# Designing a nanobody against a Burkholderia immunity protein

The target is immunity protein 10 of a polymorphic toxin system from Burkholderia.

Target sequence: MDFRFFADVATYTVDDGIHVVGFADRDPPISYVILQRGVEDDEQDQALGHDTYYMEVCENGVAGYGGVESVSWRGEMLNIELAPDAAWAEGLGLVTIVVRATDGLEQVKQGLAAIFSGTPTRLRVD

Starting nanobody, numbered sequentially along its chain: QVQLVESGGGLVQAGGSLRLSCAVSGRTSGIWYMGWFRQAPGKEREFVATIQVSIDLALYADSVKGRFTISRDTAKNMVFLQMNSLKIEDTALYYCAVQDYNSRGYSRSAGAYNYWGQGTQVTVSS

The predicted pose of the binder on its target:
Amino acid sequence: MDFRFFADVATYTVDDGIHVVGFADRDPPISYVILQRGVEDDEQDQALGHDTYYMEVCENGVAGYGGVESVSWRGEMLNIELAPDAAWAEGLGLVTIVVRATDGLEQVKQGLAAIFSGTPTRLRVD
Amino acid sequence: QVQLVESGGGLVQAGGSLRLSCAVSGRTSGIWYMGWFRQAPGKEREFVATIQVSIDLALYADSVKGRFTISRDTAKNMVFLQMNSLKIEDTALYYCAVQDYNSRGYSRSAGAYNYWGQGTQVTVSS
Repeated sequence: MDFRFFADVATYTVDDGIHVVGFADRDPPISYVILQRGVEDDEQDQALGHDTYYMEVCENGVAGYGGVESVSWRGEMLNIELAPDAAWAEGLGLVTIVVRATDGLEQVKQGLAAIFSGTPTRLRVD
Repeated sequence: QVQLVESGGGLVQAGGSLRLSCAVSGRTSGIWYMGWFRQAPGKEREFVATIQVSIDLALYADSVKGRFTISRDTAKNMVFLQMNSLKIEDTALYYCAVQDYNSRGYSRSAGAYNYWGQGTQVTVSS
């Protein structure tokens, strides 16, 4: 199952040691992806499994830790492939975000690198 | 650890407005979402609205979209729910809730929230 939306909002923050990257179609959003990862709480991340990131996808209403096989951002197209065995994704295999937001994208790309650092996720960001 | 105190409930006529407040204290690091849920007698607790605290992304249940607005005062660790155009079916006990990054669930699911207030009653009369 695939999900696709246009993101007019893209943002990255580091808040209290937690990296947050968000993509949304509008404010308030109908469609969004949120990625989060704590950097200073490695023991808590290990208790949740493999020092992994959190991902939430709407309109699909799914969220969980880990399970991203690849992230590829080329031009305006950001593709997030989910592992077939990521149970939290409930059959979602591909999220495609057409990033139309223009401000702060270099910071957002840095945020993606921070989110997936040290994980098996294949990250390609042009 | 995290303490939540709601206020602002009361009795109001249909078509009226109320503003709920929630004061959040204790250990506030690592909080991802601050939200509102409600429970009418004999029904399960249902999602109303939540806000992702790092990027201020507000999410709403379809039944309240356009009528309710969630907001925060970050300096005071407060979250608010402005409820306009109230209907009889909005009658419920309204709970403030917080999800931290240890949660394993969707931000609109009550089961994903770790900390809860005691609730404030909203009663809408005809």

Every structure and outcome here is a computed prediction, untested by experiment.

## Lysine in place of Tyr33

Q: In the binder's CDR1, Tyr33 hydrogen-bonds to target Glu56. How does lysine fare there?

A: The candidate scores far below the starting design, which remains the current lead. No reliable binding pose emerges. A positive charge might seem a natural partner for glutamate, but flexible lysine apparently cannot replace a hydroxyl held on a rigid ring.

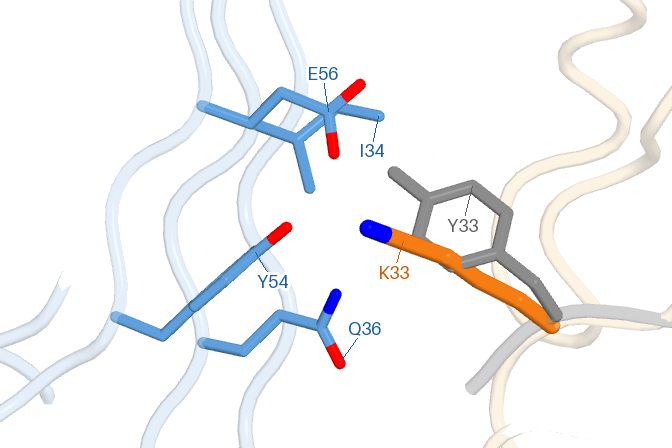
Lysine (orange) in place of Tyr33 (gray), overlaid on the earlier pose, with target Ile34, Gln36, Tyr54 and Glu56 in blue. Here and below, any dashes link polar atoms that lie close in one sampled model; some don't hold up in repeat predictions, and the text doesn't count them.

## Leucine in place of Ala58

Q: Ala58 in CDR2 only grazes target Pro28 and Pro29. What does the larger leucine do?

A: It scores about level with the current lead and is not kept. Leucine also just brushes the prolines, so its extra carbons seem to find nothing to fill. Elsewhere, binder Ser103 loses a backbone hydrogen bond to target Tyr65.

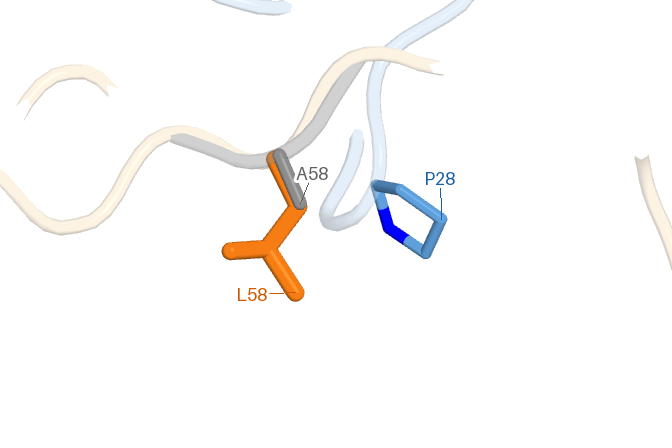
Leucine in place of Ala58, with target Pro28.

## Leucine in place of Tyr33

Q: Suppose CDR1's Tyr33, the hydrogen-bond partner of target Glu56, becomes leucine. What follows?

A: This candidate scores far below the current lead, and its placement on the target is uncertain. Neither a charged nor a hydrophobic replacement serves, which suggests that the position needs tyrosine's ring, its hydroxyl or both.

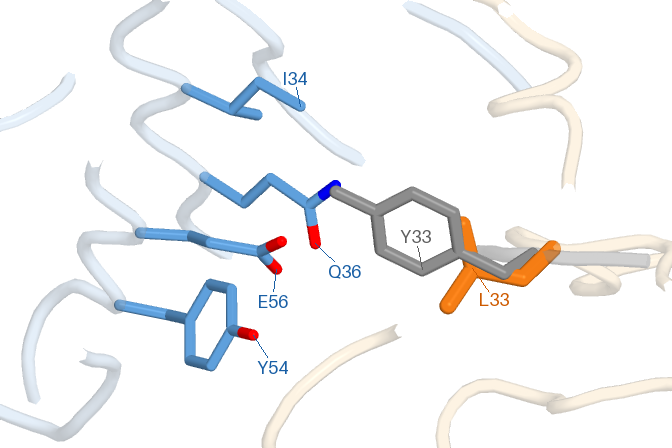
Leucine in place of Tyr33, with target Ile34, Gln36, Tyr54 and Glu56.

## Lysine in place of Arg108

Q: Arg108 in CDR3 lightly touches target Tyr32 and Cys58. Does a mutation to lysine matter?

A: The two designs score about the same, so arginine stays. Lysine keeps the charge and the same faint contacts, as might be expected at the rim of an interface, though binder Tyr101 stops packing against target Ile18.

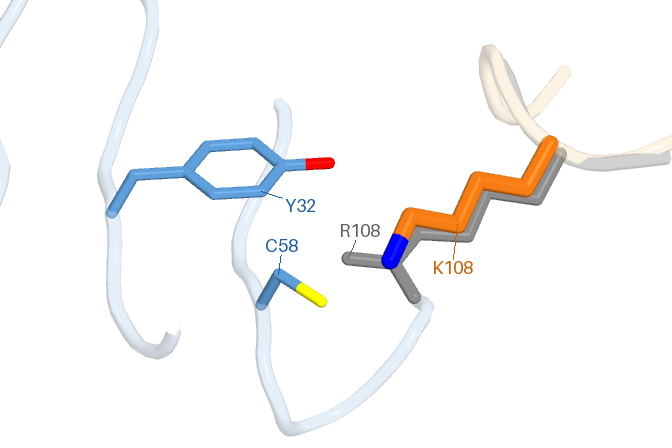
Lysine in place of Arg108, with target Tyr32 and Cys58.

## Glycine in place of Tyr106

Q: Tyr106 in CDR3 rests against target Glu56 and Gly61. What happens when glycine removes the side chain?

A: The candidate scores on a par with the current lead and is set aside. Glycine skims target Tyr54, Glu56 and Ala63. Binder Ser107 gains a backbone hydrogen bond to target Glu56, while binder Tyr101 and Gly105 lose theirs to the target. The ring appears dispensable, perhaps because the loop adjusts.

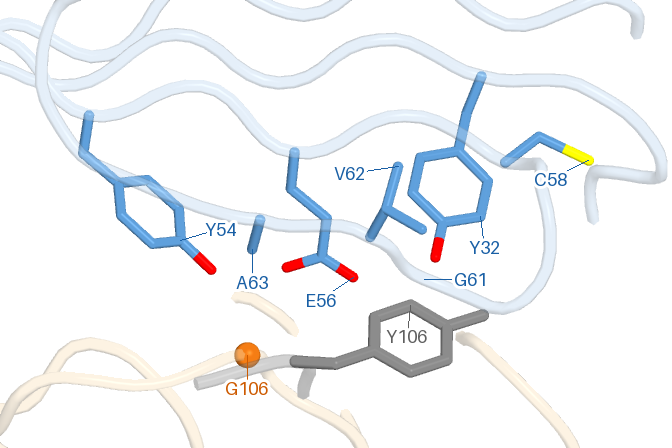
Glycine in place of Tyr106, with target residues including Tyr54, Glu56, Gly61 and Ala63.

## Valine in place of Leu57

Q: Leu57 in CDR2 lies against target Pro29 and Ile34. How does valine, one carbon smaller, compare?

A: Valine scores far below the current lead, leaving no trustworthy pose to inspect. Being shorter and branched nearer the backbone, it probably cannot reach far enough into this hydrophobic patch.

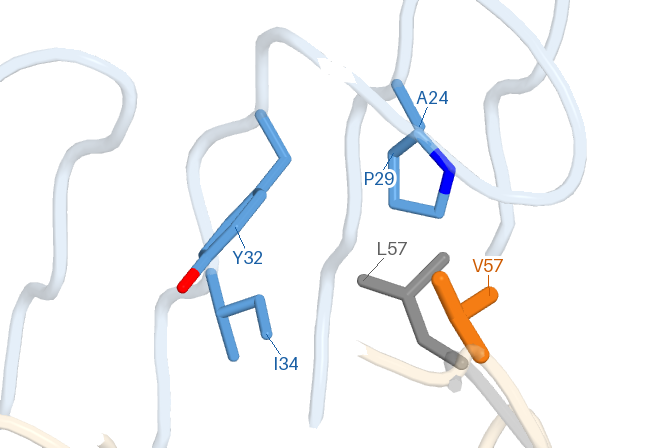
Valine in place of Leu57, overlaid on the earlier pose, with target Ala24, Pro29, Tyr32 and Ile34.

## Valine in place of Gly105

Q: The backbone of Gly105 in CDR3 hydrogen-bonds to target Tyr54. What comes of putting valine here?

A: The mutation scores below the current lead. The hydrogen bond is gone, and valine hardly meets that tyrosine. Glycine allows backbone angles that valine resists, and the loop may rely on that freedom.

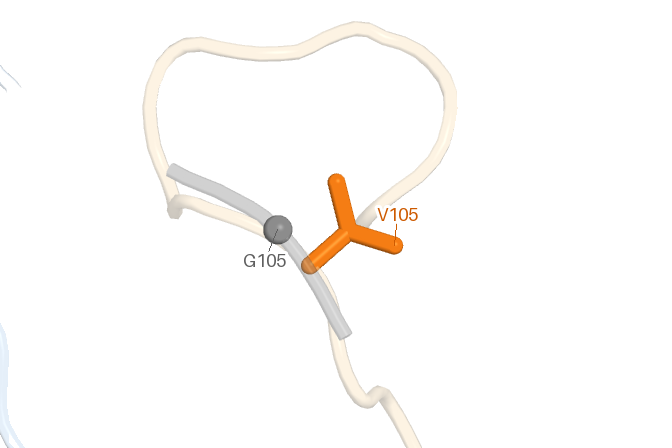
Valine in place of Gly105, with no target residue near enough to draw.

## Tryptophan in place of Tyr101

Q: Tyr101 in CDR3 contacts target Ile18 and makes a backbone hydrogen bond to target Tyr65. How is tryptophan received?

A: It scores far below the current lead, and the nanobody cannot be placed with confidence. The double ring may be too bulky for the site, though there are no dependable contacts to confirm this.

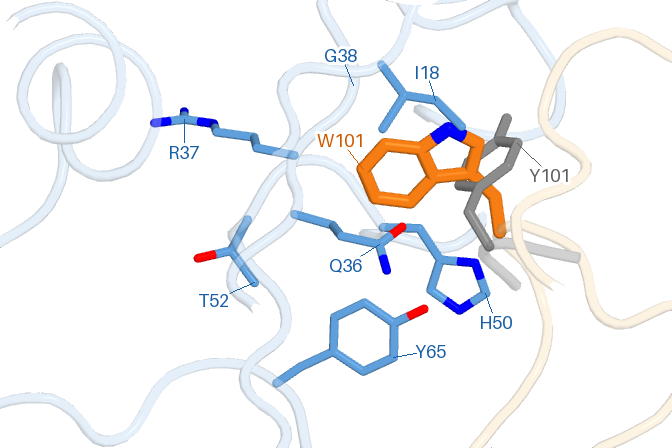
Tryptophan in place of Tyr101, with target residues including Ile18, Arg37, Gly38 and Tyr65.

## Serine in place of Trp32

Q: Trp32 in CDR1 presses against target Ile18, Gln36, Tyr54 and Tyr65. Where does small, polar serine leave the design?

A: The candidate scores above the current lead and takes over. Ser32 hydrogen-bonds to target Gln36, and binder Tyr33, Ser54 and Tyr101 gain packing against target Ile34, Asp15 and Arg37, respectively. For all its contacts, tryptophan may have been holding its neighbours off the surface.

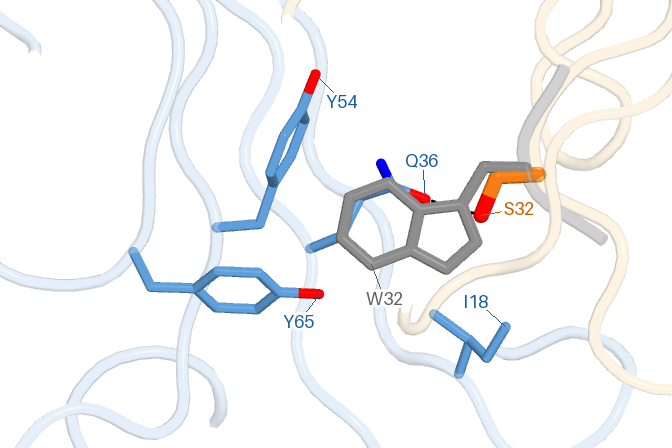
Serine in place of Trp32, with target Ile18, Gln36, Tyr54 and Tyr65.

## Phenylalanine in place of Arg104

Q: With Ser32 now in the binder, CDR3's Arg104 leans on target Tyr65. What does phenylalanine bring?

A: It scores below the current lead. The ring meets target Ile18, Gln36, Tyr54 and Tyr65, the patch that tryptophan vacated, and its backbone hydrogen-bonds to Tyr65. However, binder Tyr33 loses its packing against target Ile34, and binder Asn102 its backbone bond to target Gln44. Refilling this space may cost more than it gains.

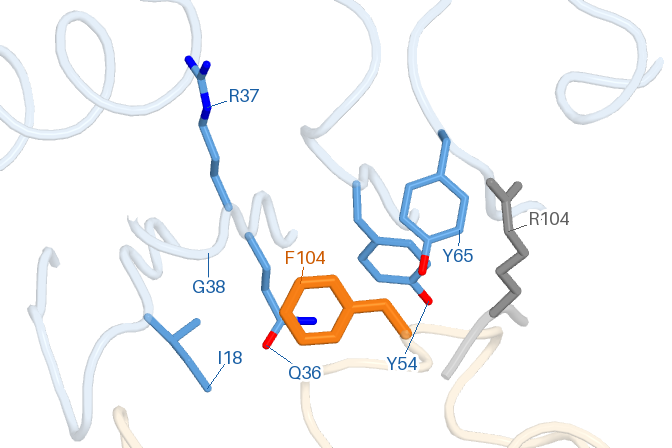
Phenylalanine in place of Arg104, the old binder overlaid on the new pose, with target residues including Ile18, Gln36, Tyr54 and Tyr65.

## Glycine in place of Ser54

Q: Ser54 in CDR2 sits against target Asp15 and Val20. What if it is trimmed to glycine?

A: Glycine scores above the current lead and is carried forward alongside Ser32. It makes only glancing contact with target Thr13 and Asp15, so contacts do not explain the gain. A more easily formed CDR2 turn is one possibility.

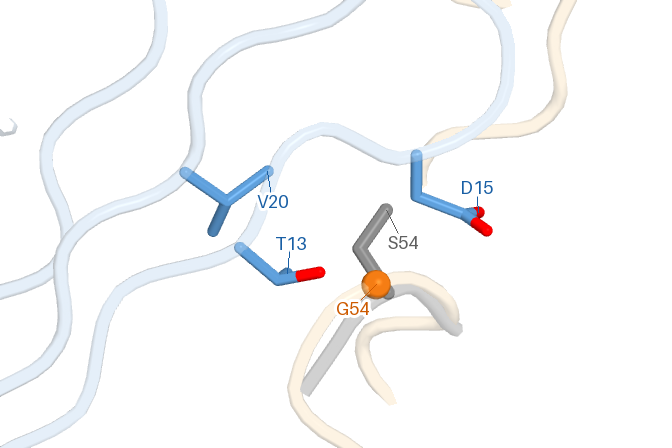
Glycine in place of Ser54, with target Thr13, Asp15 and Val20.

## Serine in place of Arg104

Q: In the current lead, CDR3's Arg104 packs against target Tyr54 and Tyr65, hydrogen-bonding to the latter through both backbone and side chain. How does serine compare?

A: It scores about the same and is not adopted. Serine scarcely reaches target Tyr65, but binder Asn102 gains a backbone hydrogen bond to it, which may compensate. Binder Ser32 loses its bond to target Gln36. Arginine's long side chain seems optional.

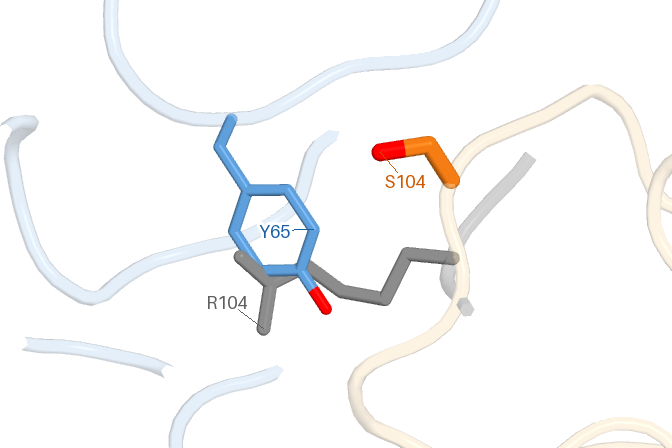
Serine in place of Arg104, the old binder overlaid on the new pose, with target Tyr65.

## Phenylalanine in place of Leu57

Q: Leu57 in CDR2 still contacts target Pro29 and Ile34. What is the effect of phenylalanine?

A: Scoring above the current lead, this candidate replaces it. Phe57 keeps both contacts and adds target Val9, Thr11, Gly22, Phe23, Ala24 and Tyr32. The broad ring probably fills a largely hydrophobic hollow that leucine only partly occupies. The gain comes despite the loss of binder Ser32's hydrogen bond to target Gln36.

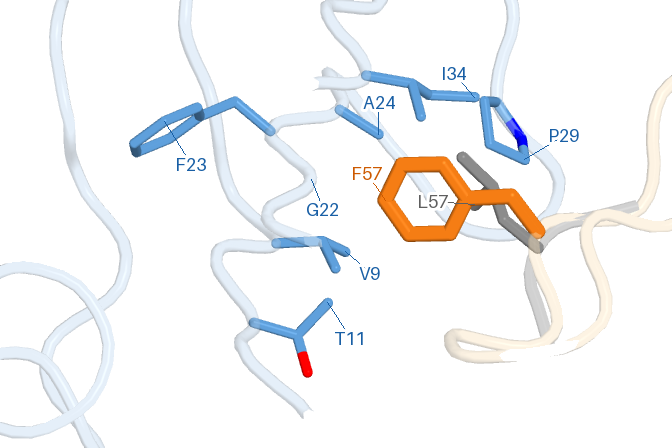
Phenylalanine in place of Leu57, with target Val9, Thr11, Gly22, Phe23, Ala24, Pro29 and Ile34.

## Valine in place of Tyr101

Q: CDR3's Tyr101 now lies along target Ile18, Arg37 and Gly38, with a hydrogen bond to the Gly38 backbone. What happens with valine?

A: The candidate scores roughly even with the current lead, so tyrosine stays. Valine retains only the Ile18 contact, while binder Gly54 gains a backbone hydrogen bond to target Thr13. Given the tryptophan result, this position seems to tolerate shrinking better than growing.

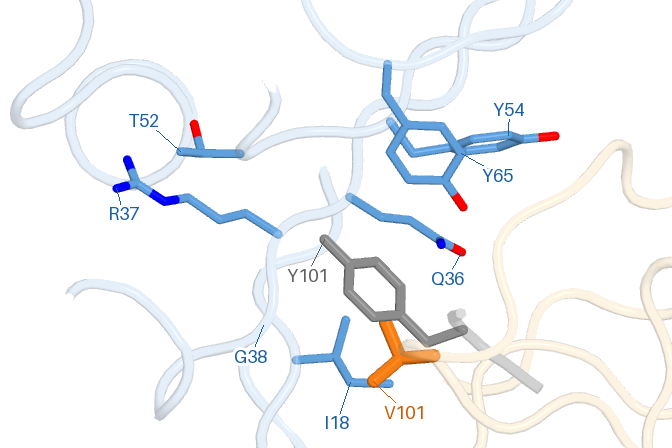
Valine in place of Tyr101, with target residues including Ile18, Arg37 and Gly38.

## Valine in place of Phe57

Q: Phe57 in CDR2 covers a target patch that includes Val9, Ala24, Pro29 and Ile34. How does valine do in this background?

A: It scores far below the current lead. Valine packs against target Pro29 alone, and binder Ile55 loses its contact with target Thr11. The order here, phenylalanine over leucine over valine, points to a need for reach and hydrophobic surface.

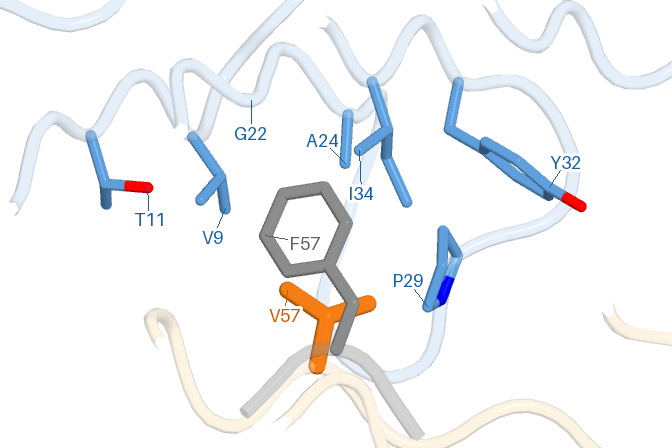
Valine in place of Phe57, with target Val9, Thr11, Gly22, Ala24, Pro29, Tyr32 and Ile34.

## Tyrosine in place of Ile55

Q: Ile55 in CDR2 nestles against target Thr11, Val20 and Ile34. What does tyrosine change?

A: This mutation scores far below the current lead. Tyrosine contacts target Thr11, Gly22 and Ile34 but leaves Val20. Despite some new contacts elsewhere, binder Phe57 loses target Val9 and Thr11, and binder Gln52 loses its hydrogen bond to target Gln36. The two rings likely compete for the same hollow.

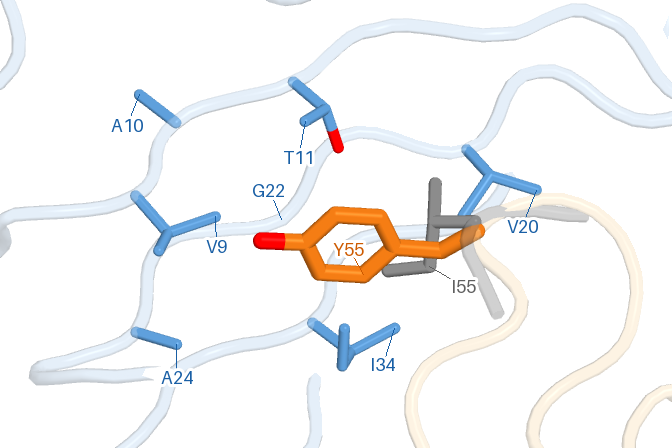
Tyrosine in place of Ile55, with target residues including Val9, Thr11, Val20, Gly22 and Ile34.

## Arginine in place of Ser29

Q: Ser29 in CDR1 just brushes target Asp16. What does arginine do beside this acidic residue?

A: The candidate scores level with the current lead and is not kept. Arginine also only grazes the aspartate and forms no salt bridge, perhaps because it stays in solvent. Binder Ser32 regains its hydrogen bond to target Gln36, without evident benefit.

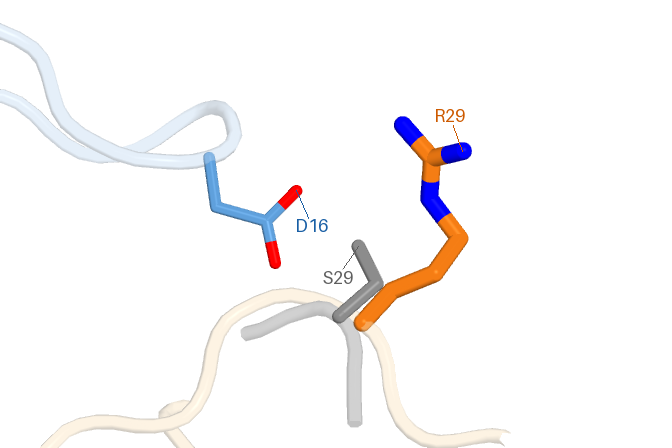
Arginine in place of Ser29, with target Asp16.

## The resulting design

The best design overall carries serine in place of Trp32, glycine in place of Ser54 and phenylalanine in place of Leu57. It scores far above the start, and its interface is predicted with confidence.

Final sequence: QVQLVESGGGLVQAGGSLRLSCAVSGRTSGISYMGWFRQAPGKEREFVATIQVGIDFALYADSVKGRFTISRDTAKNMVFLQMNSLKIEDTALYYCAVQDYNSRGYSRSAGAYNYWGQGTQVTVSS

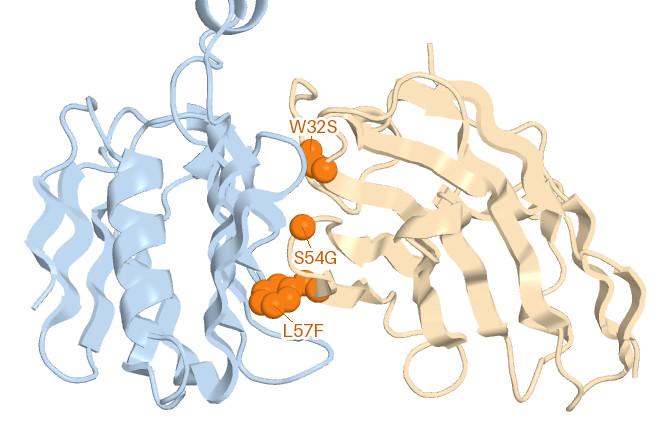
The whole final complex, target in pale blue and binder in pale orange, with the side chains that differ from the start as orange spheres.

## What this target wants from a binder

The predictions favor hydrophobic packing from CDR2 onto the target's strands. Binder position 57 does best with phenylalanine, spread over the patch around target Ala24, Pro29 and Ile34, with a compact isoleucine at 55 covering target Val20. They also favor keeping binder Tyr33 as the partner of target Glu56. In the final model, binder Ser107 also hydrogen-bonds to that glutamate, and binder Gln52 to target Gln36.

Around these anchors, small binder residues are preferred: serine at 32 and glycine at 54 and 105. Positions 101, 104 and 106 touch the target, yet each accepts a smaller side chain, and the mutations tried at peripheral positions 29, 58 and 108 make little difference.

The predictions argue against lysine or leucine at 33, valine at 57 or 105, tryptophan at 32 or 101, tyrosine at 55 and phenylalanine at 104. Added bulk appears to help where it fills open space without displacing its neighbours.